# Shaping a minibinder against a bleomycin resistance protein

The starting design is a helical minibinder of 70 residues that lies along an exposed strand of its target, a bleomycin resistance protein from Pseudomonadota, and reaches over the loop and helix that follow. All structures and binding changes described here are computational predictions, not experimental observations.

Target sequence: MASILDTNHTSFTVSDLDRSIAFFQEVLGFEVTSKAPRAPEVIERVTGIKGARVMIAYVRGPGHSIELIEYSGPDDRTGVRPRACDTGFCHLAYDVTGLDELIEASAVHGVTAEGEIITVDQGPNAGARIVYLRDRDGITFELIEKPA

Starting design: SEERAAAYEAFAREEGREAFEEQLELHKDSITPEEAAELREFFRKNPVEMYNRWANGGMTARELLEAIRQ

The two are predicted to dock like this:
Amino acid sequence: MASILDTNHTSFTVSDLDRSIAFFQEVLGFEVTSKAPRAPEVIERVTGIKGARVMIAYVRGPGHSIELIEYSGPDDRTGVRPRACDTGFCHLAYDVTGLDELIEASAVHGVTAEGEIITVDQGPNAGARIVYLRDRDGITFELIEKPA
Amino acid sequence: SEERAAAYEAFAREEGREAFEEQLELHKDSITPEEAAELREFFRKNPVEMYNRWANGGMTARELLEAIRQ
Repeated sequence: MASILDTNHTSFTVSDLDRSIAFFQEVLGFEVTSKAPRAPEVIERVTGIKGARVMIAYVRGPGHSIELIEYSGPDDRTGVRPRACDTGFCHLAYDVTGLDELIEASAVHGVTAEGEIITVDQGPNAGARIVYLRDRDGITFELIEKPA
Repeated sequence: SEERAAAYEAFAREEGREAFEEQLELHKDSITPEEAAELREFFRKNPVEMYNRWANGGMTARELLEAIRQ
């Protein structure tokens, strides 16, 4: 019988692997567990992209690992920056403490608020503070600080 | 194919091994020099298996050490 067993990881393609690692490690406190290239032949077959060349890092945080991939080929790569209203957009959401400190530290790494910080007015999360932060590649993080 | 397998092994022995030295440096505070030597020896003897466990599994040096000892 076919079944889903677990979440293995979430992956993001990034323009600068070391920059992204630094954000996850220094701001979010994740552990860099590995950083290694992949065999070009395997990457080409798995992705269907001729000329694909990668360096991949895993950063381990709460829940599951994040895979960060920097491509160095093919040469015709582009950036895609969907807005939250664009089909295919996704973001990672984390429950946090110290939201103001996280926003400040994130900004040092070029990860900045896309909109306003809001306070939830009603419902089970009333009093929570929420913000979307976005890095230079358009990768979006929703940080949720529950009320004390 | 045999050609693909040979190419993959060559990659593991060369680029994979170079990256593996950086991995050992990354985790140098979590393993002893003797444990690092054990990992290097296993990699040298089993480059494809070791590379697949480490790089594809996203493992730390400590986790790799535990895996190869089983």

The binder's first helix runs the length of the site. Its R4, Y8 and F11 cover the target's surface from P37 to R45, while its A19, Q23, L26 and H27 follow the strand back to V32. From the third helix, binder Y51, W54, A55 and N56 meet target A36, P37 and R38. Binder G58 and T60, in a loop, touch target T33, and binder G58 and E63 engage target R60.

Each variant is compared with the incumbent, the best design up to that point.

## D29K

Binder D29, in the first helix, has no lasting contact with the target. What happens when its negative charge becomes positive?

Prediction: The change is predicted to be deleterious, and the variant cannot be placed on the target with confidence. The contacts do not explain this, since the aspartate has no partner to lose. The starting design remains the incumbent.

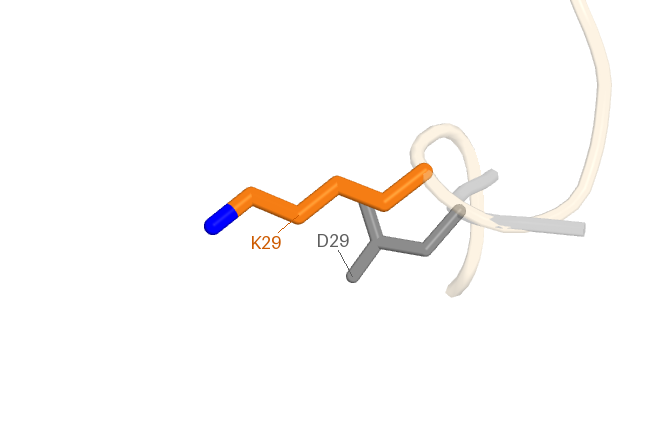
D29K, with no target residue near enough to draw; close-ups show the old side chain in gray, the new one in orange and target residues in blue. These views use one predicted model apiece and draw its polar contacts as dashes; some don't hold up in repeat predictions, and the text doesn't count them.

## W54M

Binder W54, in the third helix, rests against target A36. How does a slimmer, flexible methionine compare?

Prediction: The modelled interaction gets stronger. The backbone of M54 forms a hydrogen bond with target S34, and binder H27 moves its hydrogen bond from the backbone of target T33 to that of V32. Removing the bulky ring may let the helix settle closer to the strand. W54M is carried forward.

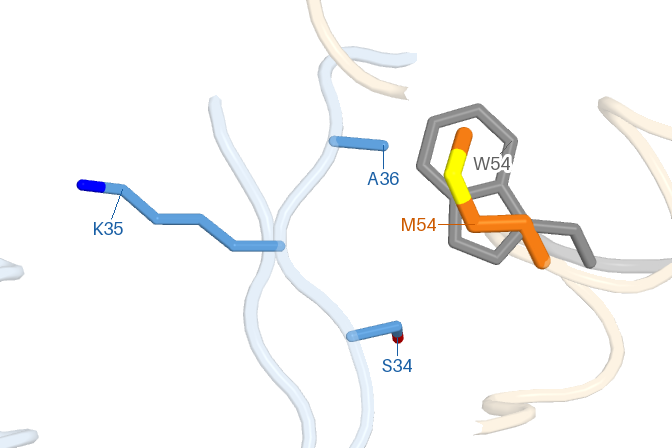
W54M beside target S34, K35 and A36.

## L26Y

Binder L26, in the first helix, makes a nonpolar contact with target V32. What does tyrosine do here?

Prediction: Predicted affinity decreases. Y26 still touches V32 and adds a hydrogen bond to target Q25. An exposed hydrogen bond competes with water and often yields little, and the rigid ring may fit the valine less well. The incumbent keeps L26.

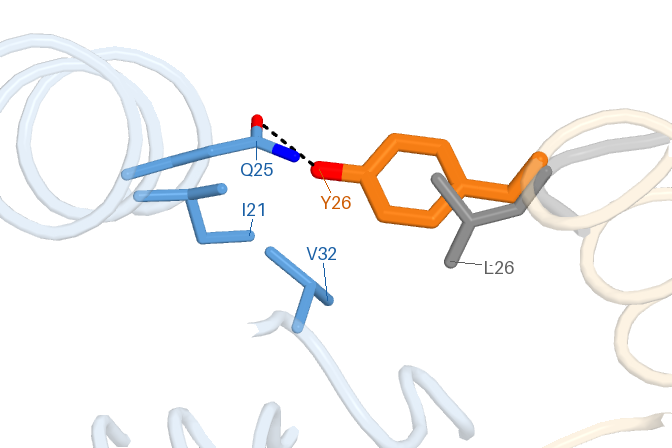
L26Y with target I21, Q25 and V32.

## Y8Q

Binder Y8, early in the first helix, lies across target A39 and V42. What follows from putting glutamine there?

Prediction: Predicted binding is greatly reduced. Q8 reaches V42 but not A39, and the backbone of binder A55 loses its hydrogen bond to target R38. Binder H27 gains a bond to the backbone of target T33 and binder Y51 touches target A36, without making up the loss. A narrow, polar amide probably covers this nonpolar patch less well than an aromatic ring. Y8 stays.

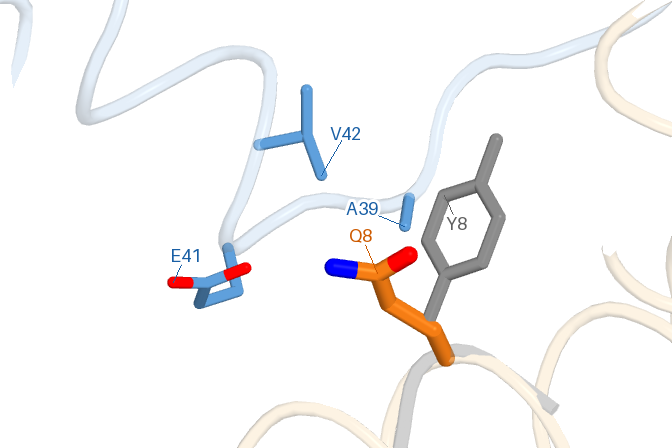
Y8Q near target A39, E41 and V42.

## D29K alongside M54

In the incumbent carrying M54, binder D29 still has no stable partner on the target. How does lysine fare in this background?

Prediction: This time the change is predicted to be neutral, and K29 makes no persistent contact either. That fits a position outside the interface and suggests that the earlier result depended on the background or on uncertainty in the modelling. D29 is retained.

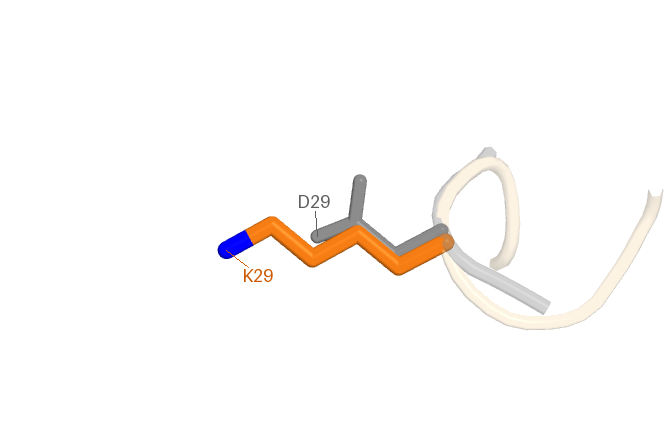
D29K in the design carrying M54, with no target residue close enough to be drawn.

## A19F

In the incumbent, binder A19 sits against target A36, midway along the first helix. What is the effect of a phenylalanine?

Prediction: The modelled interaction gets much weaker, and no reliable bound arrangement emerges. The helix probably passes so close to the strand that a ring would push the two apart. The incumbent is unchanged.

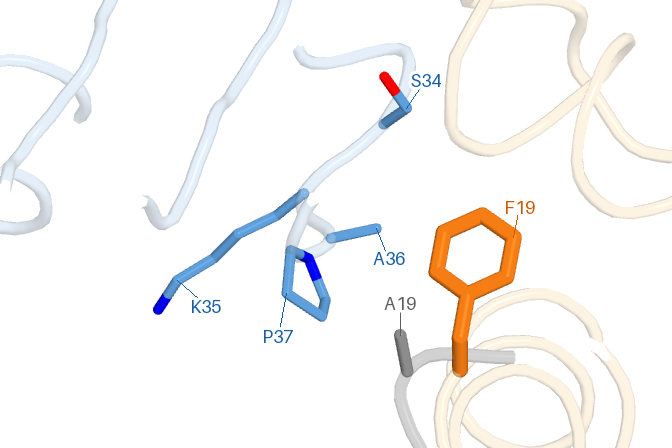
A19F with target S34, K35, A36 and P37.

## E63T

Binder E63, in the fourth helix, forms a salt bridge with target R60. What happens with threonine in its place?

Prediction: Predicted affinity decreases sharply, leaving the variant's position on the target uncertain. Threonine is uncharged and short, so it cannot reproduce the salt bridge, and it is also a poorer helix former. Either effect could contribute. E63 is kept.

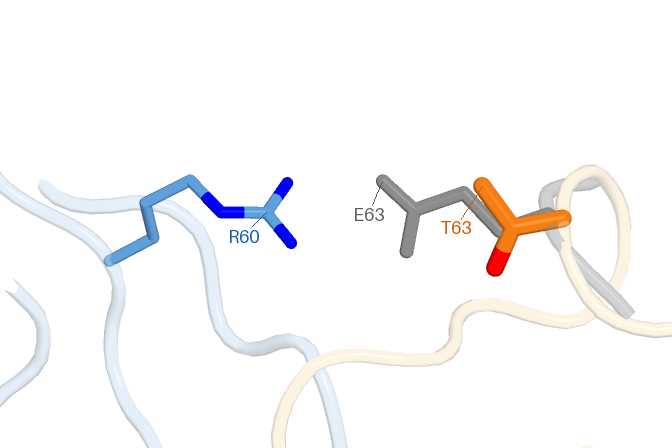
E63T and target R60.

## F11V

The ring of binder F11, in the first helix, lies against target P37, R38, A39 and P40. How does valine, also nonpolar, compare?

Prediction: The change is predicted to be strongly deleterious, with no dependable model of the complex. Aromatic rings pack well against prolines and the flat faces of peptide bonds, and valine is probably too small to span this turn. F11 remains.

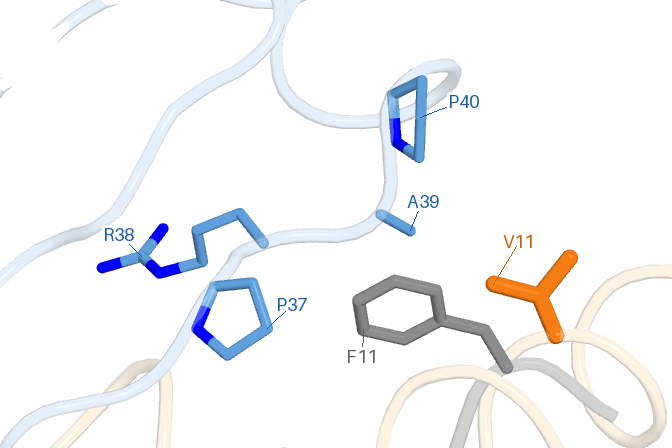
F11V against target P37, R38, A39 and P40.

## M59L

Binder M59, in the loop before the fourth helix, only grazes target T33 and S34. What does leucine bring?

Prediction: Predicted binding is essentially unchanged. L59 brushes the same residues, so this marginal position seems to accept either nonpolar side chain. A salt bridge appears elsewhere, between binder E15 and target R53, with no evident net benefit. The incumbent keeps M59.

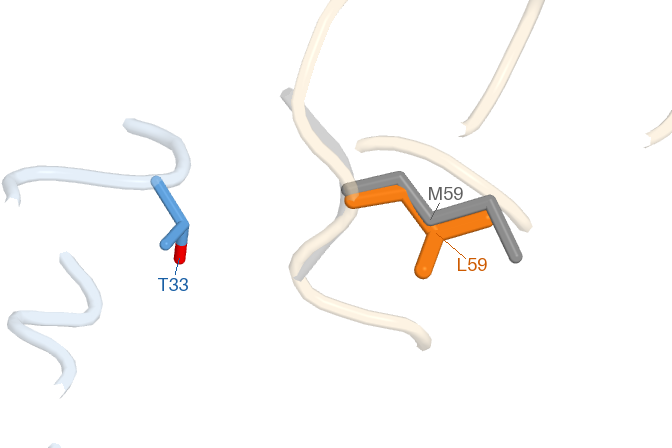
M59L next to target T33.

## F11I

Binder F11 still covers the target's turn from P37 to P40. What about isoleucine, a carbon larger than valine?

Prediction: Again the modelled interaction gets far weaker, and the binding geometry is unresolved. Like valine, isoleucine branches near the backbone and has no flat face. Being nonpolar is apparently not enough at this position, and F11 stays.

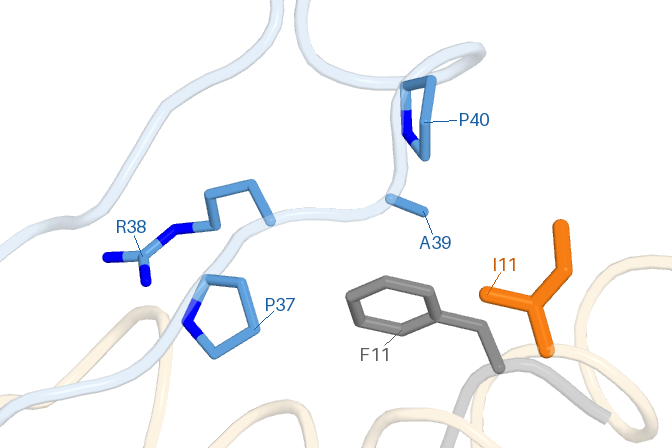
F11I with target P37, R38, A39 and P40.

## M54V

Binder M54 forms a hydrogen bond to target S34 through its backbone. What happens if the side chain becomes valine?

Prediction: Predicted affinity decreases by a large margin, and the variant finds no convincing placement. Valine has the same backbone groups, but its short, branched side chain may pack poorly or disturb the helix that presents them. With tryptophan also behind methionine, the position seems to favor length without great bulk. M54 is retained.

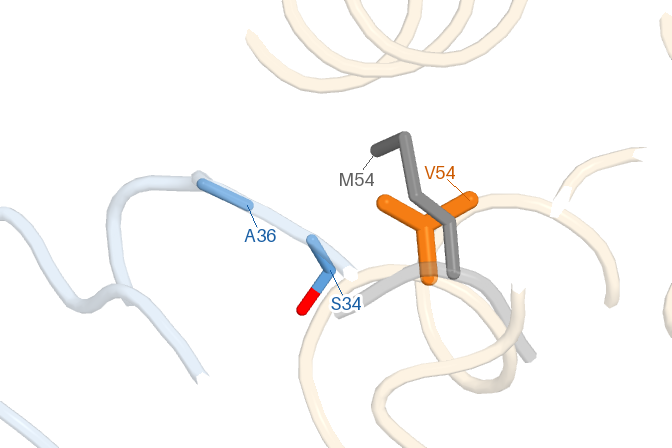
M54V beside target S34 and A36.

## A19I

The methyl group of binder A19 touches target A36. How does isoleucine fare there?

Prediction: Predicted binding is much reduced, and how the variant would sit is unclear. Both isoleucine and phenylalanine are more hydrophobic than alanine, so their shared outcome points to a lack of room. A19 stays in the incumbent.

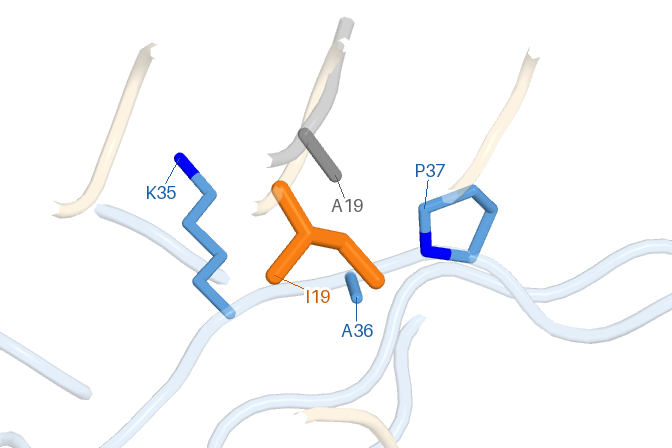
A19I, overlaid on the earlier design's pose, with target K35, A36 and P37.

## L26M

Binder L26 leans on target V32. What is the effect of an unbranched methionine?

Prediction: The change is predicted to be beneficial. M26 touches the same valine and gains no new partner, so the contacts alone do not account for the result. A flexible chain may adapt to this surface better than either leucine's fork or tyrosine's ring. L26M joins W54M in the incumbent.

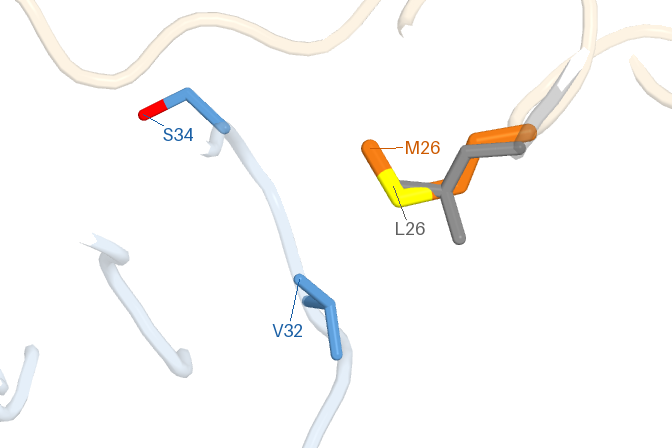
L26M with target V32 and S34.

## Q23N

Binder Q23, in the first helix, forms a hydrogen bond with the backbone of target T33 and touches S34. What happens when asparagine shortens it by a carbon?

Prediction: Predicted affinity increases. N23 bonds to the backbone of target K35 instead, and binder M26 now touches target S34 as well as V32. The shorter amide may suit the spacing between helix and strand while leaving room for the methionine. Q23N is carried forward.

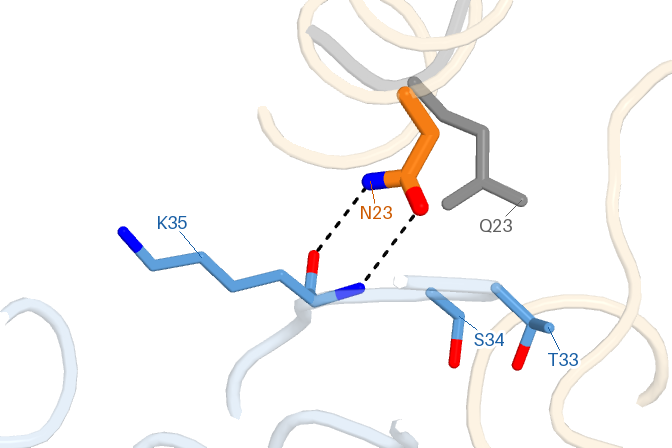
Q23N along target T33, S34 and K35.

## F11W

Binder F11 continues to lie over target P37 through P40. How does a larger aromatic side chain compare?

Prediction: Predicted binding is about the same. W11 covers the same residues, while binder H27 gains a hydrogen bond to the backbone of target T33 and binder R4 stops packing against target E41. Set beside valine and isoleucine, this suggests that a broad aromatic face matters and that extra size adds little. The incumbent keeps F11.

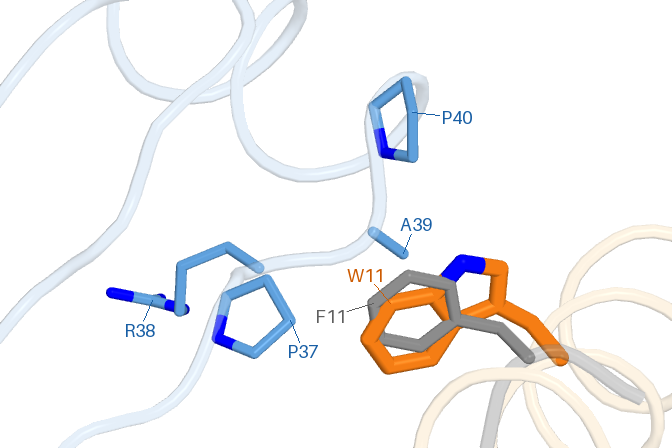
F11W over target P37, R38, A39 and P40.

## A55Y

Binder A55, in the third helix, uses its backbone to form a hydrogen bond with target R38. What does a tyrosine do here?

Prediction: The modelled interaction gets much weaker. Y55 packs against R38 and forms a hydrogen bond with it, but binder N56 loses its own bond to that arginine. Binder M54 also loses its backbone bond to target S34, and binder M26 its contact there. The ring probably wedges the surfaces apart, costing more than it gains. A55 stays.

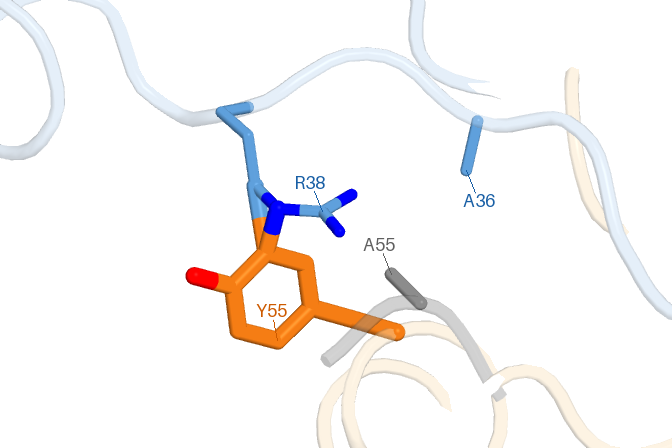
A55Y near target A36 and R38.

## The final design

The best design carries W54M, L26M and Q23N. Its predicted binding is greatly improved over the start, and its interface is modelled with confidence.

Final design: SEERAAAYEAFAREEGREAFEENLEMHKDSITPEEAAELREFFRKNPVEMYNRMANGGMTARELLEAIRQ

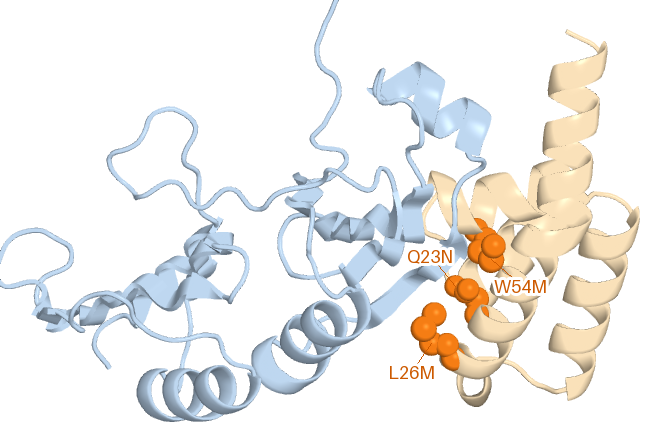
The final complex, with the target in pale blue, the binder in pale orange and the side chains that differ from the start as orange spheres.

## What does this target want from a binder?

The predictions favor a close fit along the target's strand from V32 to P37. On the binder, that means flexible methionines at 26 and 54, a short amide at 23 that reaches the backbone of target K35, and alanines at 19 and 55, where space appears tight.

Beyond the strand, they favor aromatic cover: phenylalanine or tryptophan at binder position 11 over target P37 to P40, and tyrosine at 8 over target A39 and V42. Glutamate at binder position 63, paired with target R60, is also worth keeping. Binder positions 29 and 59 appear to contribute little directly, though lysine at 29 brings no predicted gain in either background.

The modelled outcomes argue against bulk at binder positions 19 and 55, short branched side chains at 11, 54 and 63, and glutamine at 8. They also caution against valuing a new hydrogen bond for its own sake, since tyrosine forms one at both 26 and 55 and predicted affinity decreases each time.